# Nanobody substitutions against a TIGR00282 family metallophosphoesterase

Our target is a TIGR00282 family metallophosphoesterase from Erysipelotrichia.

Target sequence: MLRVLFVGDIVGKQGRKALSNHLPFLQEKYNYDLLIVNGENSAHGKGITKKIYDFFINLGVDCITMGNHTFSKDNIFTFIDDAGKLIRPANLEPENFGKAVHLIEFKNKKIGIFNVCGSIFMTNTTKTPFEALEKLLKDNPCDIKIVDIHAEATSEKYAFMQYFKKEVQMIVGTHTHIQTADEAIFDRCAFICDVGMTGPYNSVLGRDTDEVLTSMLDEIKTRYTISTEEAILSAVVVDIDLSELKAIKIERIQIRP

Starting nanobody, numbered sequentially along the chain: QVQLVESGGALVQPGGSLRLSCAASGFTGLPLQDSWYRQAPGKEREWVAAILFNKDATSYEDSVKGRFTISRDDARNTVYLQMNSLKPEDTAVYYCARRIGDSGLRYKYWGQGTQVTVSS

Predicted structure:
């Protein structure tokens, strides 16, 4: 048995704080084997820094997935190639920095963690997530495949899951910051359309409410600002049978302030 | 050879206080968290409290919130459980446990236990 805890889009300081504050409880309740976080909003809402990467590693995070904001902080280029537990979407420009796969040995099985971006309503993608994952799976044979598809369009995430459901054991969507109530197992694959964010709860998807309302209602250019409100933690826990190579359970987790 | 050694268990009257200690030695890898568990006669071992390693984050089972405090002294590599307002229901063998990450795997180690008895 492999138990995976996947924590959705960590947003800013409040999101990082919620992760560390809730880990003692989550470890005791679920006794997970693998901890994966989406870290693409962890540095003040866009991107990740070396200091924040180290923060995650010291908490026992086994892999950090990213999204469309991977390269939003120029500092990323100073460490991404040496950040062994950080992966980024394979089909996001530029393709030549970092990696899109992390391989882990667990109980004589090879576990692959993969990251791709959706192409619909997304910018800077080089190919479809279907093409991207097919190439990654071919180039990185393993027993268990866990995928973060960082995508806007729910139809793209569902099509992606339906296409890969007989080969991949876990597909989770990220990016929209809203946890969907559609967690289920299709064939051998545990799926949720969006894990949701771990970030300021009383906010507009992690952003400061007044900033967003000023921008939307008054049509005034505003400075992108992350809320300082207390964070929700959004996650899923998935049980994967290592002998049959299939997901057998998925459970949604929300811890509201 | 990793080792967790609990001490401080005793007979205490209801309403009393007790401090348990757990000294750790021989550990390698990334320490993730320390925990206290307890096992009353005829019951399953149950979680009591946990503390994230090198952080202030703690969590408690509902029946001990506000009465028990977990803490750690990193210089002494020792975890503590301060138990106040003790009740007969707190009678149990108390165990400490440490979770370690090493080479992508998670390991849990147990101490031998220390008896706490709360009775008149």
């Amino acid at each position: 048995m492999l138990r995976v805890l996947f924590v959705g889009d960590i947003v800013g300081k409040q999101g990082r704080k919620a992760l560390s504050n809730h880990l003692p409880f989550l470890q005791e309740k679920y006794n997970y084997d693998l901890l994966i976080v989406n870290g693409e909003n962890s540095a003040h809402g866009k991107g990740i820094t070396k200091k924040i990467y180290d923060f995650f590693i010291n908490l026992g995070v086994d892999c950090i997935t990213m999204g469309n904001h991977t390269f939003s902080k120029d500092n990323i280029f100073t460490f991404i190639d040496d950040a062994g537990k950080l992966i980024r979407p394979a089909n996001l420009e530029p393709e030549n920095f970092g990696k899109a796969v992390h391989l882990i040995e667990f109980k004589n099985k090879k576990i692959g963690i993969f990251n791709v971006c959706g192409s619909i309503f997304m910018t800077n993608t080089t190919k479809t997530p279907f093409e991207a994952l097919e190439k990654l799976l071919k180039d990185n044979p393993c027993d268990i495949k866990i995928v973060d598809i960082h995508a806007e369009a729910t139809s793209e995430k569902y099509a992606f899951m339906q296409y890969f459901k007989k080969e991949v054991q876990m597909i989770v969507g990220t990016h929209t910051h809203i946890q969907t109530a559609d967690e289920a197992i299709f064939d051998r694959c545990a799926f949720i359309c969006d894990v949701g964010m771990t970030g300021p709860y009383n906010s507009v998807l992690g952003r400061d409410t007044d900033e967003v309302l000023t921008s939307m209602l008054d049509e005034i250019k505003t400075r992108y600002t992350i809320s300082t409100e207390e964070a929700i933690l959004s996650a899923v826990v998935v049980d994967i049978d290592l002998s049959e190579l299939k997901a057998i359970k998925i459970e949604r987790i929300q811890i509201r302030p | 050879q990793v080792q967790l050694v609990e001490s401080g268990g005793a007979l205490v009257q209801p309403g009393g206080s007790l401090r348990l200690s757990c000294a750790a030695s021989g550990f390698t890898g990334l320490p993730l968290q320390d925990s206290w568990y307890r096992q009353a006669p005829g019951k399953e071992r149950e979680w009591v409290a946990a503390i994230l390693f090198n952080k202030d984050a703690t969590s408690y089972e509902d029946s001990v919130k506000g009465r028990f405090t977990i803490s750690r002294d990193d210089a002494r590599n020792t975890v503590y459980l301060q138990m106040n307002s003790l009740k007969p229901e707190d009678t149990a063998v108390y165990y400490c446990a440490r979770r370690i990450g090493d080479s992508g795997l998670r390991y849990k180690y147990w101490g031998q236990g220390t008896q706490v008895t709360v009775s008149s």

The structures and binding effects that follow are all predictions, and experiments might tell a different story.

## 1. Q33T/L52Y/R99S

We begin with Q33T/L52Y/R99S, one substitution in each CDR, and get a large predicted loss. In the starting binder, Gln33 hydrogen-bonds to target Glu28, Arg99 forms a salt bridge with that same glutamate, and Leu52 rests against target Ser20, Leu23 and Leu59. The variant cannot be placed reliably on the target, and we can't divide the blame. The start remains the running best.

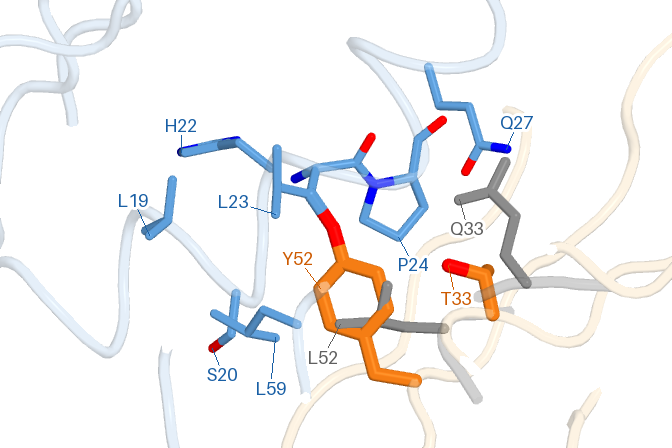
L52Y and Q33T, with old side chains gray, new ones orange, and target residues including Leu23, Pro24 and Gln27 blue. Here and below, any dashes link polar atoms that lie close in one sampled model; some don't hold up in repeat predictions, and the text doesn't count them.

## 2. Y107L

Y107L, in CDR3, is predicted to be neutral. Neither tyrosine nor leucine keeps a steady contact here, which probably explains the tolerance. Hydrogen bonds appear elsewhere, from binder Gln33 to the target's Pro24 backbone and from binder Arg106 to target Gln27, but bring no net advantage. We keep the tyrosine.

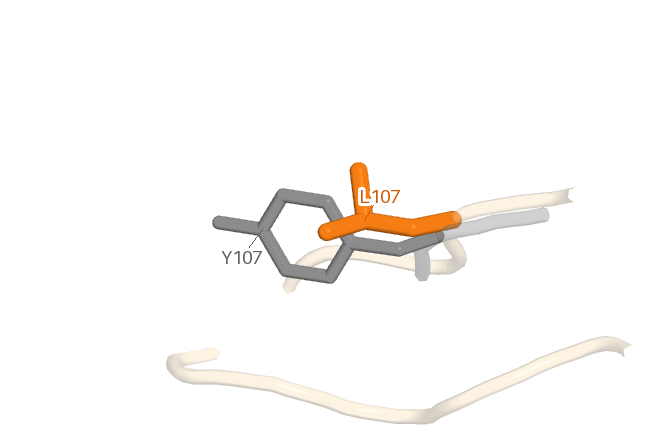
Y107L, with no target residue near enough to draw.

## 3. L32H

L32H, in CDR1, is predicted to be strongly deleterious. The leucine only grazes target Leu59 and Gly60, yet with histidine we have no dependable complex. Such light contacts don't explain the size of the effect; perhaps the leucine helps shape its own loop.

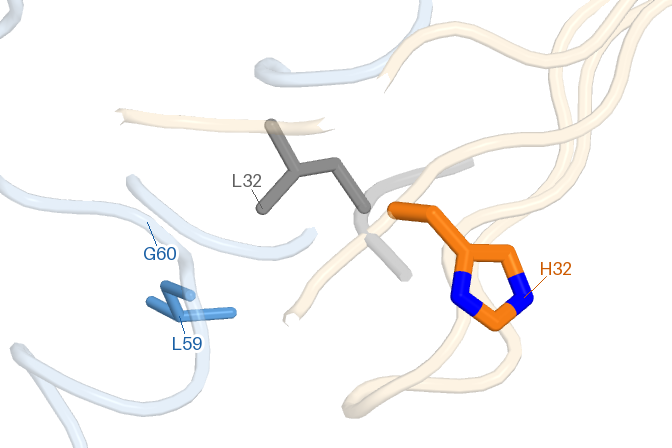
L32H laid onto the earlier design's pose, beside target Leu59 and Gly60.

## 4. Q33A/S35H/R99T

Next comes Q33A/S35H/R99T, a large predicted loss. Notice what the original residues share: binder Gln33 and Ser35 in CDR1 and Arg99 in CDR3 all bond to target Glu28. The variant has no clear binding mode. A carboxylate at an interface needs well-placed hydrogen-bond donors, and this combination plausibly leaves it short.

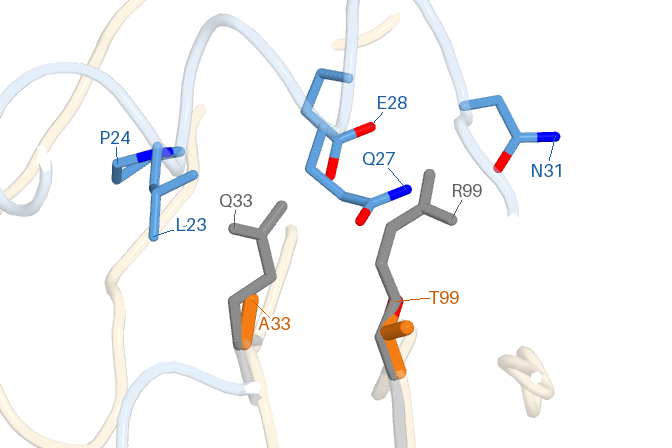
Q33A and R99T overlaid on the earlier design's pose, near target Gln27, Glu28 and Asn31.

## 5. L30D/Q33N/D34S

L30D/Q33N/D34S, all within CDR1, is predicted to be strongly deleterious. Binder Leu30 originally brushes target Ile57, Asn58 and Gly60, while binder Asp34 has no steady partner. Asparagine at 33 keeps the amide but is a carbon shorter, so it may miss target Glu28. That stays a guess, since the variant's placement is uncertain and three things change together.

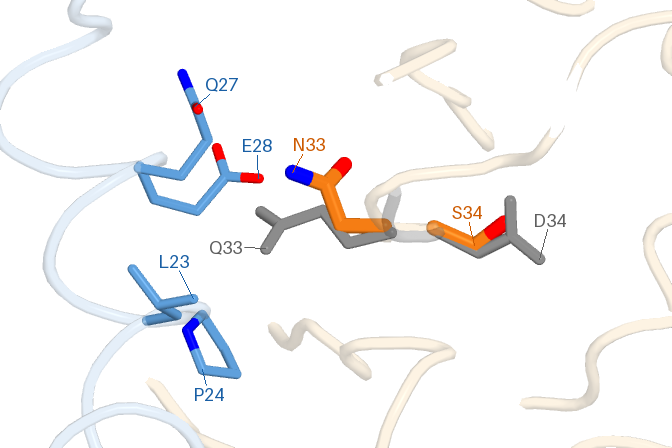
Q33N and D34S superimposed on the earlier design's pose, near target Pro24, Gln27 and Glu28.

## 6. L32V/K55I/L105F

With L32V/K55I/L105F, spread across the CDRs, we see a large predicted loss. Binder Leu32 and Lys55 begin with only glancing contacts around target Leu59, and binder Leu105 leans on target Phe106. All the replacements are hydrophobic, yet no convincing complex emerges. Shape may matter more than greasiness here, though we can't say at which position.

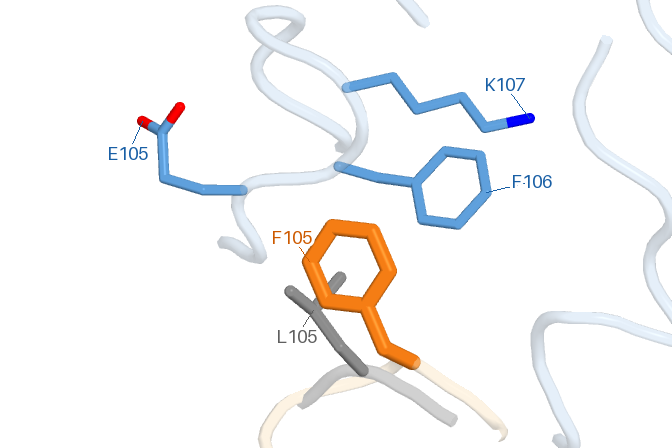
L105F beside target Glu105, Phe106 and Lys107.

## 7. A57E

The single CDR2 substitution A57E gives a large predicted loss. Alanine fits closely against Asn21 and Pro24 on a target helix, whereas the glutamate variant finds no reliable position. A long, charged side chain probably has too little room there.

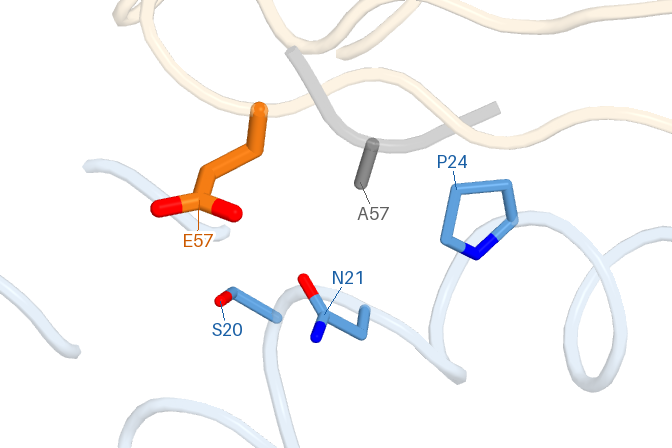
A57E next to target Ser20, Asn21 and Pro24.

## 8. N54A

N54A, also in CDR2, is predicted to be beneficial. The asparagine has no steady contact, but alanine settles against target Asn58 and Leu59. A methyl group can plausibly approach that surface without the cost of stripping water from an amide. This variant becomes the running best.

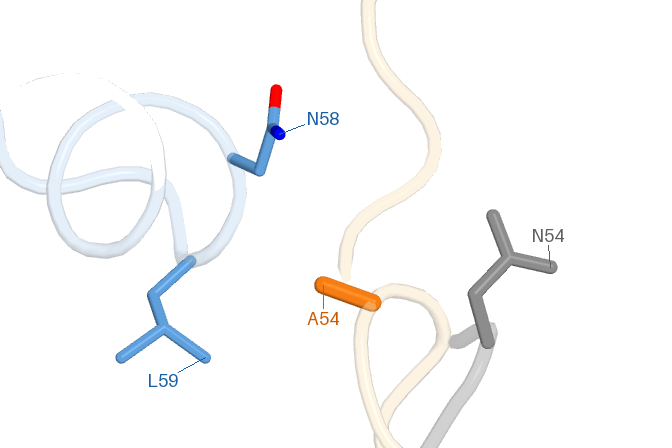
N54A alongside target Asn58 and Leu59.

## 9. G101L

Adding G101L, in CDR3, brings a large predicted gain. Where glycine makes no lasting contact, leucine reaches target Gly60. With no side chain, that target residue offers exposed backbone for a leucine to cover. Replacing the binder's glycine may also stiffen CDR3. The running best now carries N54A/G101L.

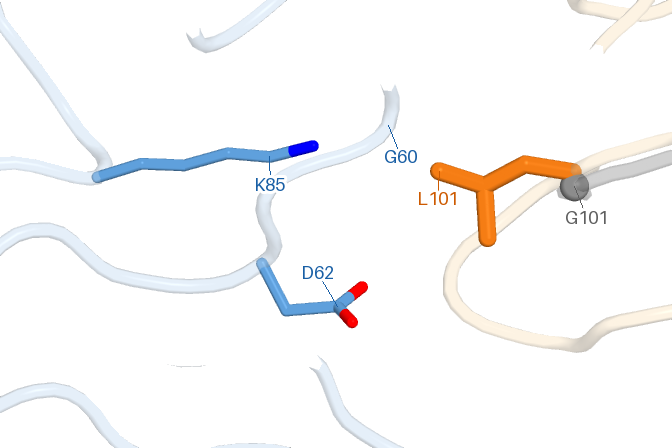
G101L with target Gly60, Asp62 and Lys85.

## 10. Q33S

Back in CDR1, Q33S is predicted to be deleterious. Glutamine lies along target Pro24 and Gln27 and hydrogen-bonds to target Glu28. Serine manages only a hydrogen bond to target Gln27, and binder Ser35 also loses its bond to target Glu28. This round isolates position 33, and suggests that it needs reach as well as polarity.

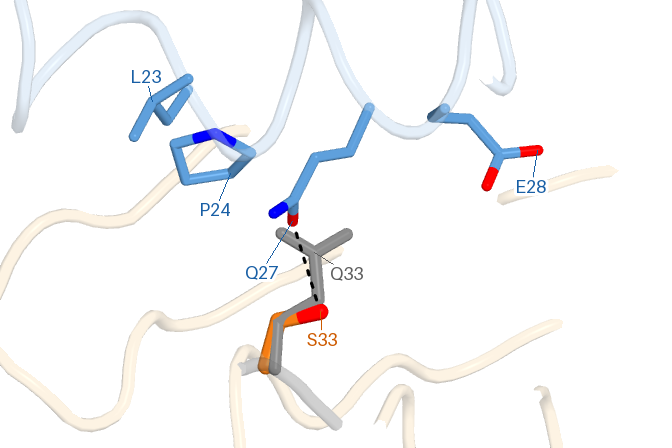
Q33S among target Leu23, Pro24, Gln27 and Glu28.

## 11. L30F/K55V/A57S

L30F/K55V/A57S yields a predicted gain. In CDR1, phenylalanine keeps the leucine's contact with target Asn58. In CDR2, valine meets target Ser20 and Phe55 more lightly than lysine does, and serine trades alanine's packing for a hydrogen bond to the target's Ser20 backbone.

The surrounding interface adjusts too. Binder Gln33 gains a bond to the target's Pro24 backbone, and binder Trp47 and Arg99 close up against target Phe25 and Glu28, respectively. Binder Leu101, meanwhile, eases away from target Gly60. The serine's bond is a tempting explanation, but no substitution is tested alone. All three join the running best.

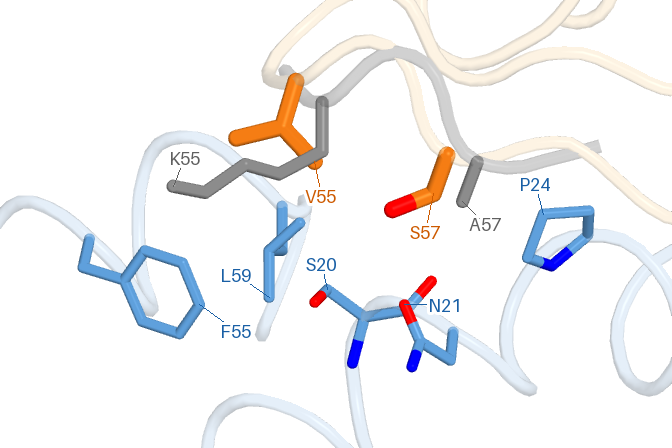
A57S and K55V near target Ser20, Asn21, Pro24 and Phe55.

## 12. T58K/R99G/L105F

T58K/R99G/L105F is predicted to be strongly deleterious. In CDR3, glycine gives up everything the arginine supplies, including the salt bridge to target Glu28 and hydrogen bonds to target Asn31 and the Gln27 backbone. Binder position 105 still meets target Phe106, and position 58 in CDR2 sheds only faint contacts. Binder Trp47 and Ser59 also come away from target Phe25. The missing arginine is our likeliest cause, though it isn't isolated.

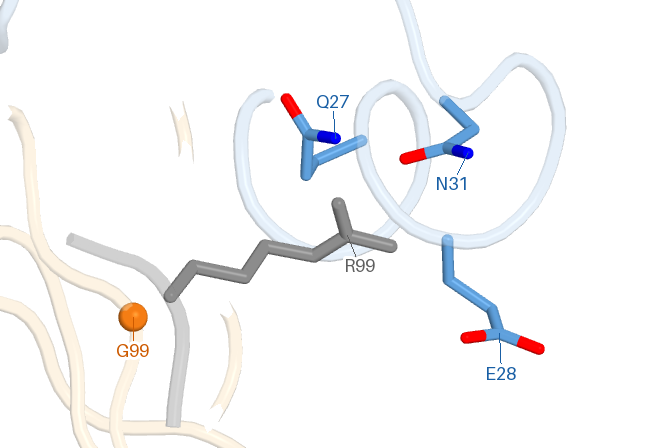
R99G facing target Gln27, Glu28 and Asn31.

## 13. L52Y

Now we see L52Y alone, and it is a large predicted loss. This CDR2 leucine nestles against target Ser20, Leu23 and Pro24. Tyrosine keeps the last two and adds target Leu59, even hydrogen-bonding to its backbone, while binder Arg106 gains a bond to target Gln27. But binder Gln33, Trp47 and Arg99 lose the contacts they acquire in round 11. The bigger ring seems to make its local contacts at the expense of the wider fit.

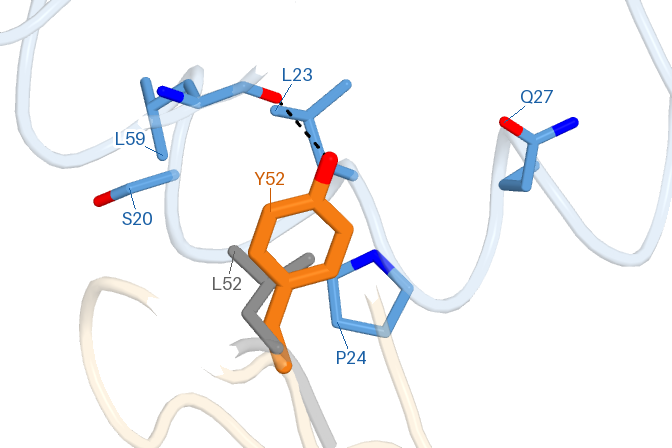
L52Y amid target Ser20, Leu23, Pro24 and Leu59.

## 14. S59M/L101N/L105M

For S59M/L101N/L105M, the predicted loss is large. In the running best, Ser59 in CDR2 sits against target Phe25. In CDR3, Leu101 skims target Gly60 and Asp62, and Leu105 meets target Phe106. The variant gives no trustworthy arrangement, so crowding at 59, added polarity at 101 and poorer packing at 105 all remain possible.

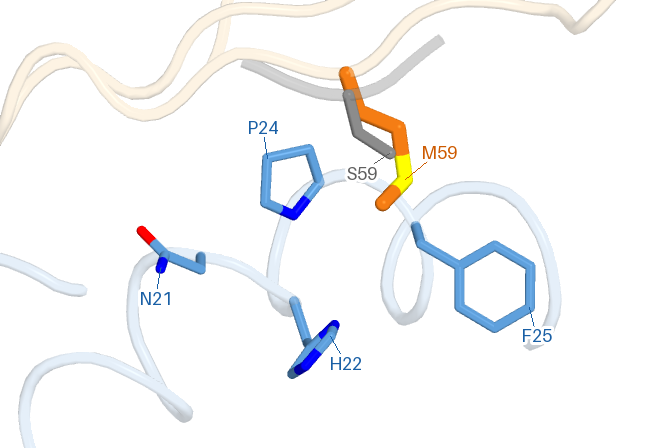
S59M near target Asn21, His22, Pro24 and Phe25.

## 15. L52K/R99V/K108E

L52K/R99V/K108E is predicted to be strongly deleterious. Arg99 and Lys108, in the binder's CDR3, both form salt bridges with target Glu28; here one charge is removed and the other reversed. Lysine at 52 also brings a charge to a largely nonpolar contact. Any of these could explain why the variant has no well-defined binding mode.

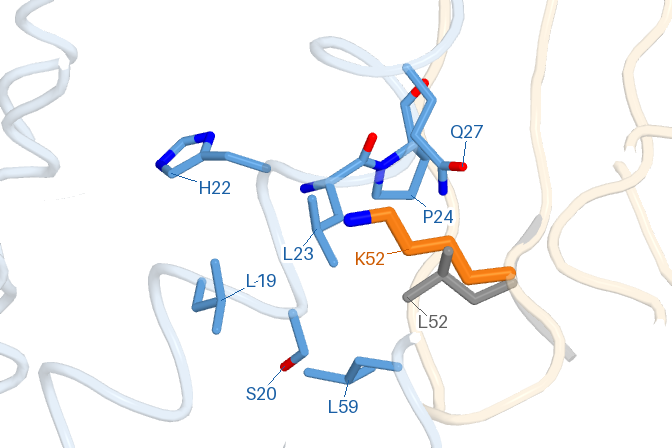
L52K laid onto the earlier design's pose, near target Ser20, Leu23 and Pro24.

## 16. F30L/Q33T/I100V

F30L/Q33T/I100V produces a large predicted loss. Binder position 30 still meets target Asn58, and position 100 in CDR3 has no steady contact either way. Threonine at 33, however, loses glutamine's hydrogen bonds and scarcely reaches target Gln27. Binder Ser35, Trp47 and Ala50 lose contacts with the same helix, although binder Leu101 regains target Gly60. Given round 10, we suspect position 33 most.

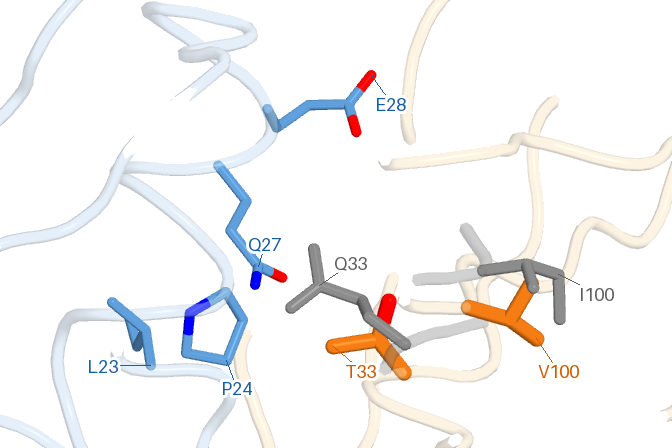
Q33T and I100V, with target Pro24, Gln27 and Glu28.

## 17. V55T

V55T, in CDR2, is predicted to be neutral. Valine lightly brushes target Ser20 and Phe55, while the similarly shaped threonine sits more firmly against that serine. The hydroxyl appears to be tolerated without adding much, and the running best keeps valine.

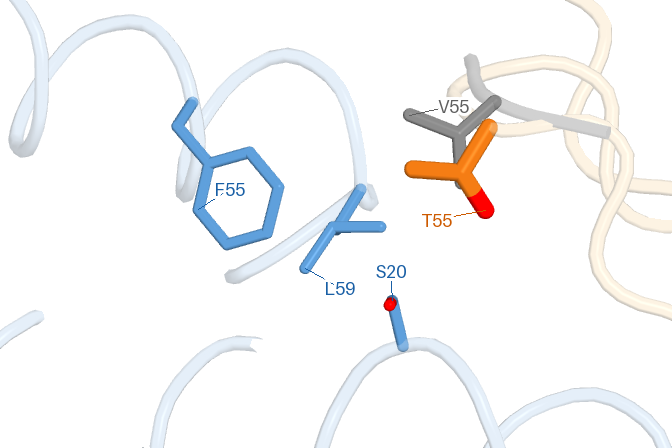
V55T beside target Ser20, Phe55 and Leu59.

## What the target wants from a binder

Our overall best comes from round 11 and carries L30F/N54A/K55V/A57S/G101L, a large predicted gain over the start, with a confidently modelled interface.

Final sequence: QVQLVESGGALVQPGGSLRLSCAASGFTGFPLQDSWYRQAPGKEREWVAAILFAVDSTSYEDSVKGRFTISRDDARNTVYLQMNSLKPEDTAVYYCARRILDSGLRYKYWGQGTQVTVSS

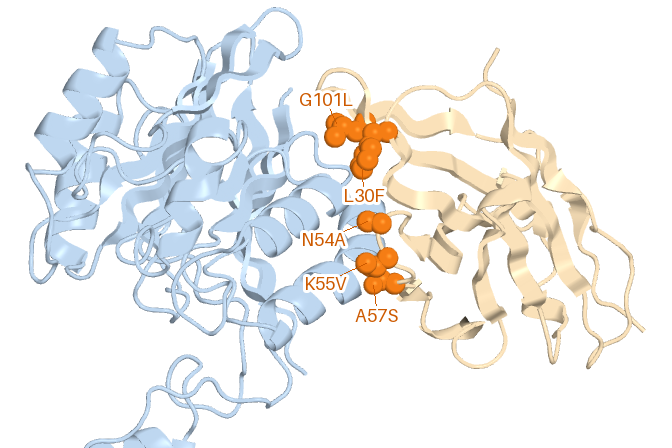
The whole final complex, with the target pale blue, the binder pale orange, and side chains that differ from the start as orange spheres.

First, the predictions favor surrounding target Glu28 with donors and positive charge: hydrogen bonds from binder Gln33, Ser35 and framework Tyr37, and salt bridges from binder Arg99 and Lys108. Every variant that shortens Gln33 or replaces Arg99 fares worse, though only Gln33 is tested alone.

Second, they favor a close fit along that same target helix, with leucine at binder position 52, a small alanine or serine at 57, and framework Trp47 against target Phe25.

Third, they favor nonpolar side chains facing target Asn58 to Gly60, where binder Ala54 and Leu101 each bring a predicted gain on their own. Further along CDR3, the best design keeps Leu105 against target Phe106, and Arg106 paired with target Asp62.

As for what to avoid in the binder, the predictions argue against histidine at 32, tyrosine at 52, glutamate at 57, and stripping away the partners of target Glu28. Positions 55 and 107 allow some latitude, but the predictions favor a new contact only when the fit along the target helix survives.